Student: The target is a DUF3224 domain-containing protein from Pseudonocardiaceae.

Target sequence: MRASGTFTVDAWEPETPYDQRDGVDLGHTTLRKTFAGDMTATSEVHMTSVVVPATQSAAYVAIERVEGTLAGRGGSFVLQHSATADSSGQSLLVTVVPDTGTGELTGLVGSLLITKDGDQHTWSLDYTLG

Starting nanobody, numbered sequentially: EVQLVESGGGLVQAGGSLRLFCAASGFTVSDYDMSWLRQAPGKRREWVALIYTSGSTKYADSVKDRFTISRDNAKNTVSLQMNSLKPEDTAIYFCAREIFSKNSKIYFPLFYWGQGTQVTVSS

All structures and binding effects here are computed, not measured.

The first step is Tyr107His in the binder's CDR3, where tyrosine rests against target Phe7, Ile114, Lys116 and His121. Is predicted binding tighter, looser or the same?

Tutor: About the same. Histidine keeps those contacts except Lys116, so a smaller ring seems adequate. The starting design stays.

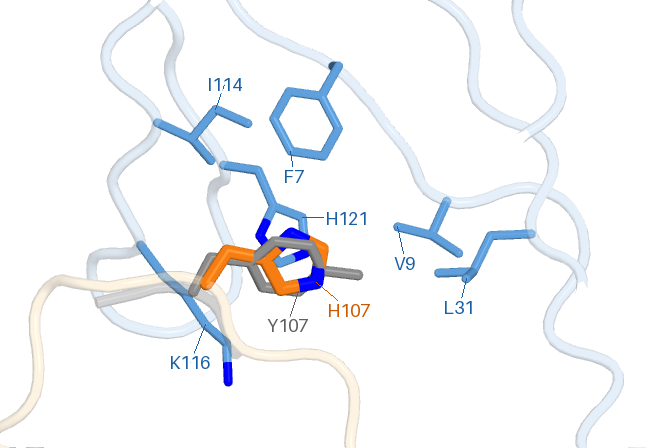
Tyr107His, with the old side chain gray, the new one orange and target residues, including Phe7, Ile114 and His121, blue. In every panel, a dashed line is a polar contact in that particular model; the text goes by what most predictions agree on, which may be fewer bonds.

Student: In CDR3, Ala96 grazes target Trp12, Phe100 meets target Ala85 and Gln90, and Leu110 covers target Met47, Ser49 and Val51. Would ordering Ala96Arg, Phe100Tyr and Leu110Asn together give me a better binder?

Tutor: No, a far worse one is predicted. No reliable pose emerges, so contacts cannot explain the loss or single out a replacement.

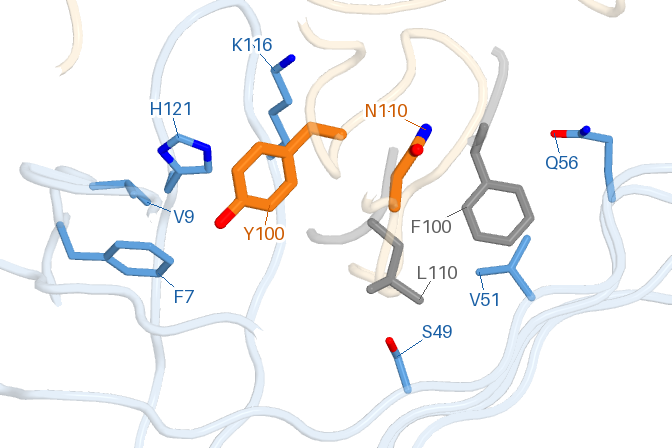
Leu110Asn and Phe100Tyr, with target Ser49, Val51, Gln56 and Lys116.

Student: Next come Lys58Tyr, Ser104Lys and Tyr107His. Lys58, in CDR2, hydrogen-bonds to the target's Val9 backbone, and Ser104, in CDR3, to its Gln90. Does this variant retain, exceed or fall short of the starting affinity?

Tutor: It is predicted to retain it, and is not adopted. Tyr58 and Lys104 bond instead to the target backbone at Asp10 and Asp86, respectively, perhaps an even trade.

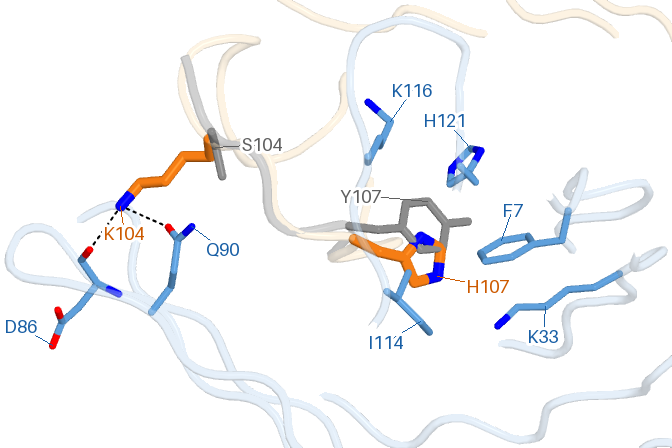
Tyr107His and Ser104Lys, with target Phe7, Asp86, Gln90 and His121.

Student: Phe100Gln and Leu110Gln put polar groups where the binder meets target Ala85 and Met47. Is affinity intact?

Tutor: Yes, predicted affinity is intact, and the starting design stays. Gln100 makes little contact, but Gln110 lies against target Met47 and hydrogen-bonds to Ser49 and the Ala59 backbone, possibly offsetting lost hydrophobic contact.

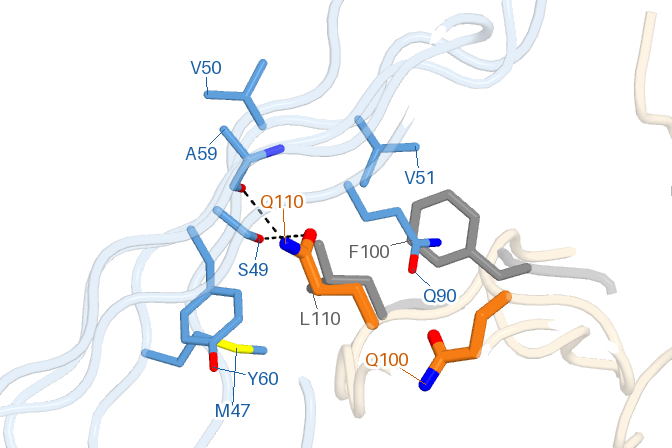
Leu110Gln and Phe100Gln, with target Met47, Ser49, Ala59 and Gln90.

Student: Characterise Phe100Gly, Lys105Glu and Phe111Tyr together. In CDR3, Lys105 pairs backbones with target Lys116, and Phe111 leans on target Trp12.

Tutor: Essentially unchanged binding is predicted, so none is kept. Gly100 only brushes target Gln90, while Tyr111 still meets Trp12. Glu105 preserves the backbone bond, which may explain why reversing the charge is tolerated.

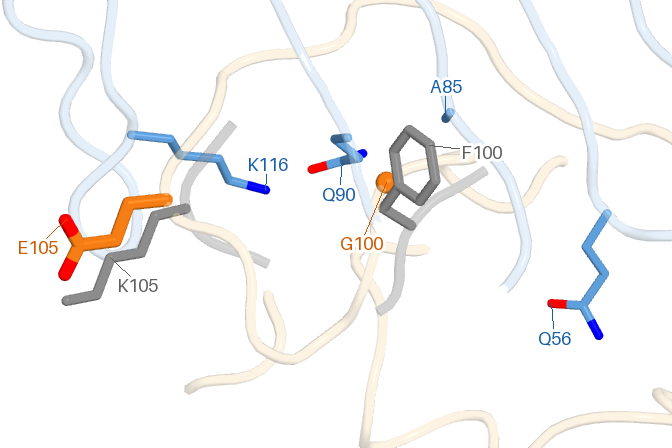
Lys105Glu and Phe100Gly, with target Ala85, Gln90 and Lys116.

Student: Tyr52, in CDR2, sits against target Asp119. What is the verdict on Tyr52Gln?

Tutor: Much the same predicted binding, so it is set aside. Glutamine also reaches Asp119, suggesting that this contact needs no ring.

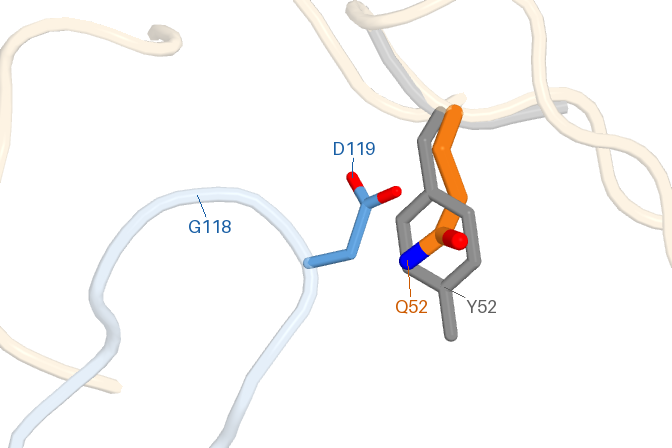
Tyr52Gln, with target Gly118 and Asp119.

Student: Would Ala96Arg alone, at the alanine grazing target Trp12, give me a better binder?

Tutor: No, it is predicted to be far worse. Arginine finds no stable partner, the pose shifts, and the binder's framework residues Leu37 and Trp47 lose Trp12. A long, charged side chain probably does not fit here, which could also explain the second step.

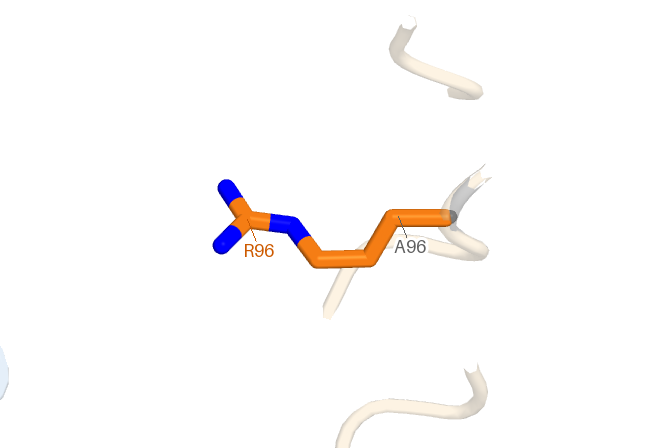
Ala96Arg, with the old binder overlaid on the new pose and no target residue near enough to draw.

Student: Ser104Thr adds a methyl group to the serine bonded to target Gln90. Does it retain the starting affinity, exceed it or fall short?

Tutor: It retains it in the predictions, and is not adopted. Threonine loses the hydrogen bond, which therefore seems to contribute little.

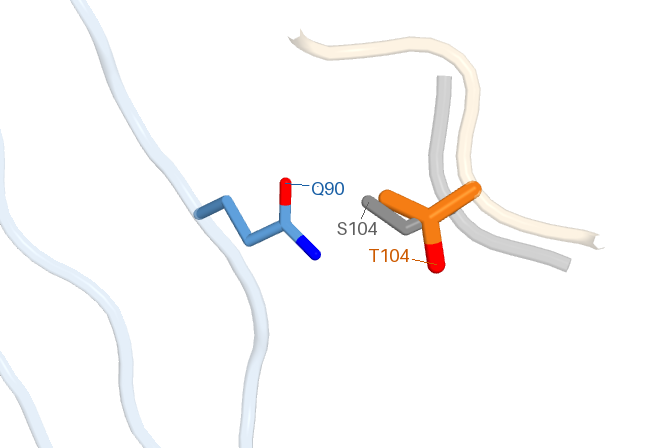
Ser104Thr, with target Gln90.

Student: In CDR3, Ile99 touches target Val51, Leu110 covers the target's Met47 patch, and Phe111 meets its Trp12. Do Ile99Leu, Leu110Ile and Phe111Ile leave affinity as it is?

Tutor: No, predicted affinity increases, making this the best design so far. Ile110 contacts target Met47, Ser49 and now Tyr60, Ile111 keeps Trp12, and Leu99 skims Gln56 and Ala58. The reshaped hydrophobic side chains may fit these strands better, though none can be credited alone.

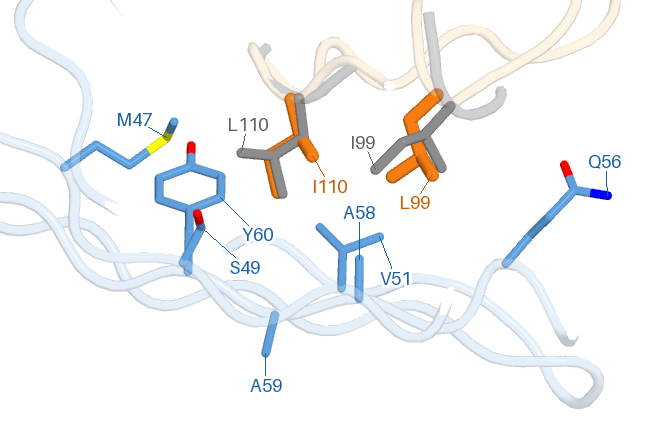
Leu110Ile and Ile99Leu, with target Met47, Ser49, Ala58 and Tyr60.

Student: Binder Phe100 and Ile106 adjoin target Gln90, and Tyr107 occupies the target's Phe7 patch. How would you characterise Phe100Gly, Ile106Gly and Tyr107His together?

Tutor: Predicted binding is impaired, despite new hydrogen bonds from the Gly106 backbone to target Gln90 and from His107 to target His121. The other two replacements are tolerated earlier, so lost packing or added flexibility at 106 is a plausible but unproven cause.

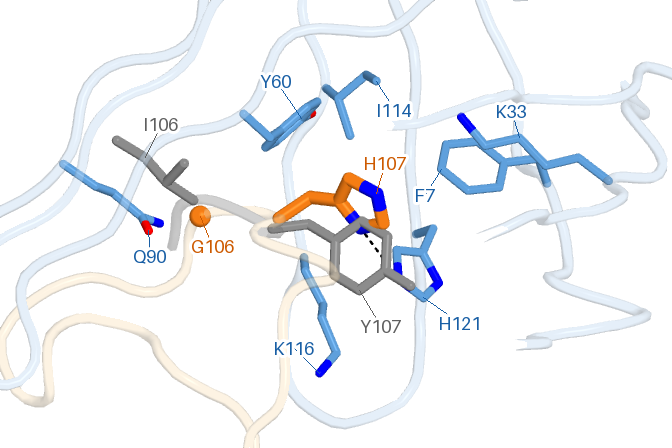
Tyr107His and Ile106Gly, with target Phe7, Gln90, Ile114 and His121.

Student: Tyr52His changes the ring against target Asp119. Tighter, looser or the same?

Tutor: About the same, as modelled, so tyrosine stays. Histidine maintains that contact, apparently serving equally well.

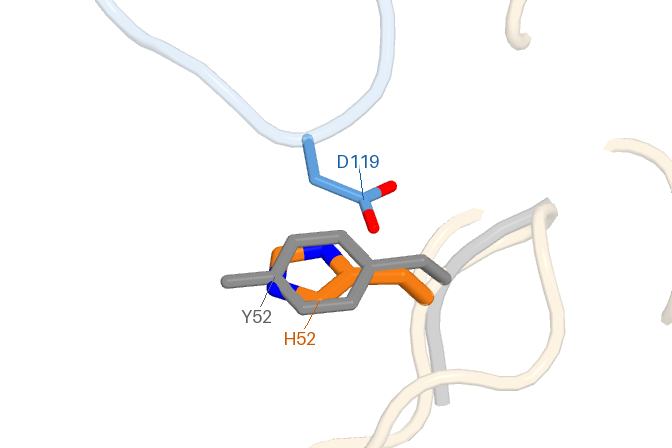
Tyr52His, with target Asp119.

Student: Tyr52Phe, also beside target Asp119, comes with Asn103Asp, at a CDR3 position without a lasting target contact. Would ordering this pair get me a better binder?

Tutor: Yes, a better one is predicted, and both carry forward. Phe52 still touches Asp119 and Asp103 has no steady partner, so the contacts do not explain the gain.

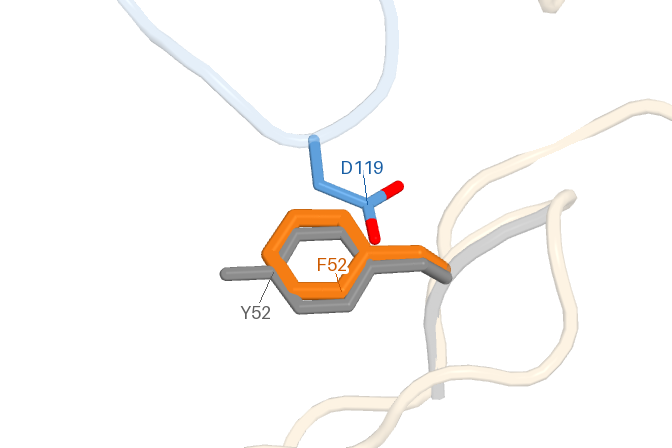
Tyr52Phe, with target Asp119.

Student: Now take Ser56Lys, Phe108Ser and Ile110Thr. Ser56, in CDR2, hydrogen-bonds to target Asp119. In CDR3, Phe108 spans target Ala58 to Tyr60 and Ala83 to Ala85, while Ile110 covers the Met47 patch. How does this compare with the best design so far?

Tutor: Its predicted binding falls far short. Lys56 forms a salt bridge with Asp119, but Ser108 loses the ring's whole patch and Thr110 moves to target Val51. Losing so much hydrophobic packing probably outweighs the new charge pair.

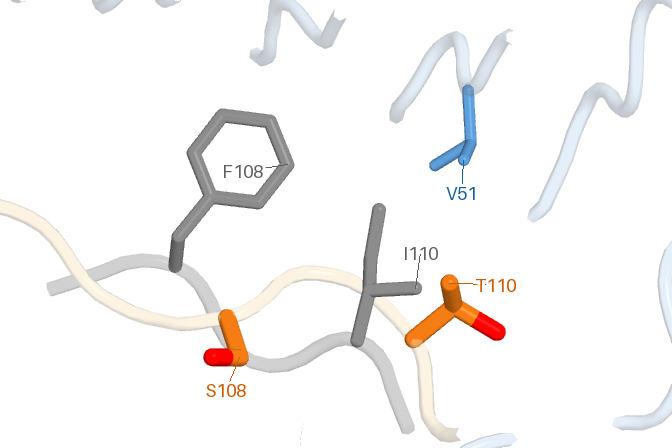
Phe108Ser and Ile110Thr, with target Val51 and the old binder overlaid on the new pose.

Student: Binder Tyr107 now contacts target Phe7, Ile114 and His121, while Tyr112, also in CDR3, just brushes target Val51 and Gln56. Do Tyr107Leu and Tyr112Leu leave affinity intact?

Tutor: No, predicted affinity drops. Leu107 keeps the same three partners and Leu112 grazes Val51. A flat ring may fit better at one or both sites, but this step cannot separate them.

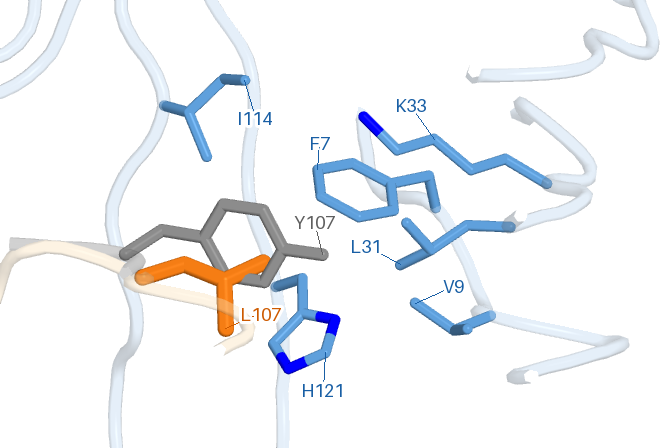
Tyr107Leu, with target Phe7, Ile114 and His121.

Student: Binder Phe100 currently rests on target Ala85. Characterise the outcome of Phe100Leu.

Tutor: Improved binding is predicted, and the replacement is kept. Leucine lies against target Gln90, while binder Tyr107 gains target Lys33 and binder Tyr112 settles onto target Val51 and Pro53. The smaller hydrophobic side chain may let the loop seat better.

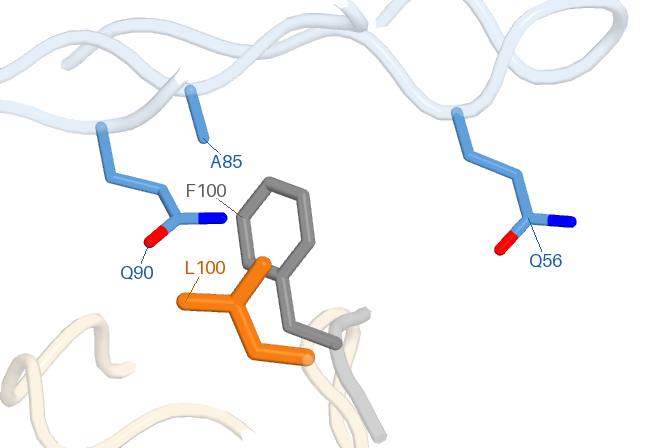
Phe100Leu, with target Gln56, Ala85 and Gln90.

Student: What is the verdict on Phe108Ser alone, replacing the ring across the target's Tyr60 and Ala85 strands?

Tutor: Looser, by prediction. Serine makes only faint contact with Tyr60, and is probably too small and polar to cover this alanine-rich surface.

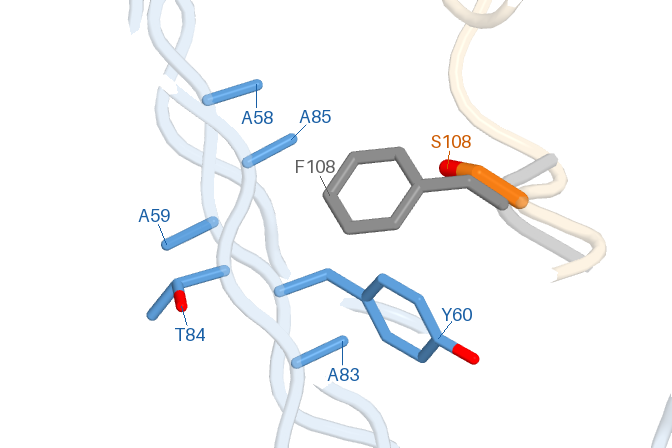
Phe108Ser, with target Ala58 to Tyr60 and Ala83 to Ala85.

Student: Binder Leu99 now contacts target Gln56 and Ala58, and Tyr107 meets target Phe7, Lys33, Ile114 and His121. Would Leu99Gln with Tyr107Phe give me a better binder?

Tutor: No, a worse one is expected. Gln99 keeps Ala58 and bonds to the Gln56 backbone, while Phe107 trades target Lys33 for Val9. Burying a polar amide or losing the hydroxyl could be responsible.

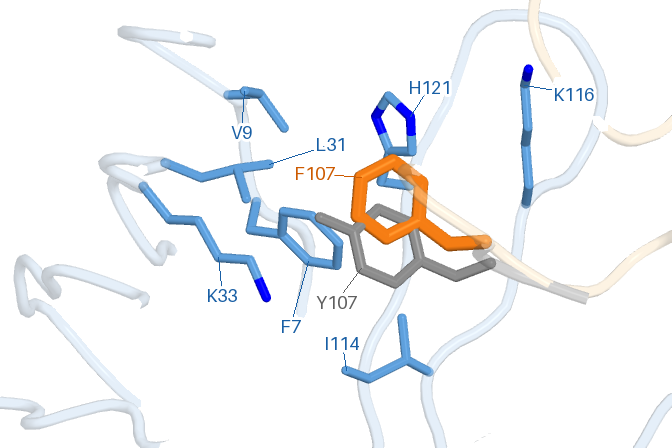
Tyr107Phe, with target Phe7, Val9, Lys33 and His121.

Student: Which design is best overall?

Tutor: The one carrying Tyr52Phe, Ile99Leu, Phe100Leu, Asn103Asp, Leu110Ile and Phe111Ile. It is predicted to bind far better than the starting design, with a confidently modelled interface.

Final sequence: EVQLVESGGGLVQAGGSLRLFCAASGFTVSDYDMSWLRQAPGKRREWVALIFTSGSTKYADSVKDRFTISRDNAKNTVSLQMNSLKPEDTAIYFCARELLSKDSKIYFPIIYWGQGTQVTVSS

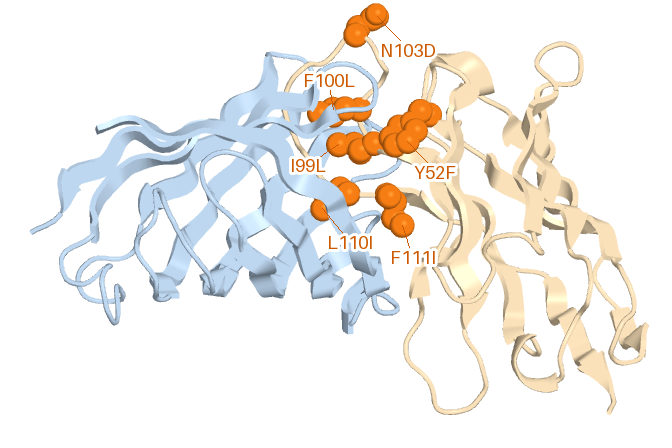
The final complex, with the target pale blue, the binder pale orange and the changed side chains as orange spheres.

Student: What does this target want from a binder?

Tutor: The predictions favor a hydrophobic CDR3 laid across the target's strands. The clearest case is binder Phe108, whose large ring covers the alanine-rich patch around target Tyr60, with binder Pro109 alongside on target Leu31 and Met47. Tyrosine at 107 suits target Phe7, Ile114 and His121, though histidine is tolerated in the starting design. Leucine is favored over phenylalanine at 100, and Leu99, Ile110 and Ile111 are favored as a group, as are Phe52 and Asp103 as a pair.

Around this core, the best design keeps framework Trp47 and Trp113 against target Trp12 and Pro14, salt bridges from binder Asp33 and Glu98 to target Lys116, and hydrogen bonds from CDR2 serines to target Asp119. Binder positions 52, 104 and 105 appear permissive.

The predictions argue against arginine in place of the small Ala96 and against serine at 108. Less certainly, they disfavor combinations that strip the side chain from 106, remove the rings at 107 and 112, or pair Gln99 with Phe107. New hydrogen bonds and salt bridges do not reliably make up for lost hydrophobic fit.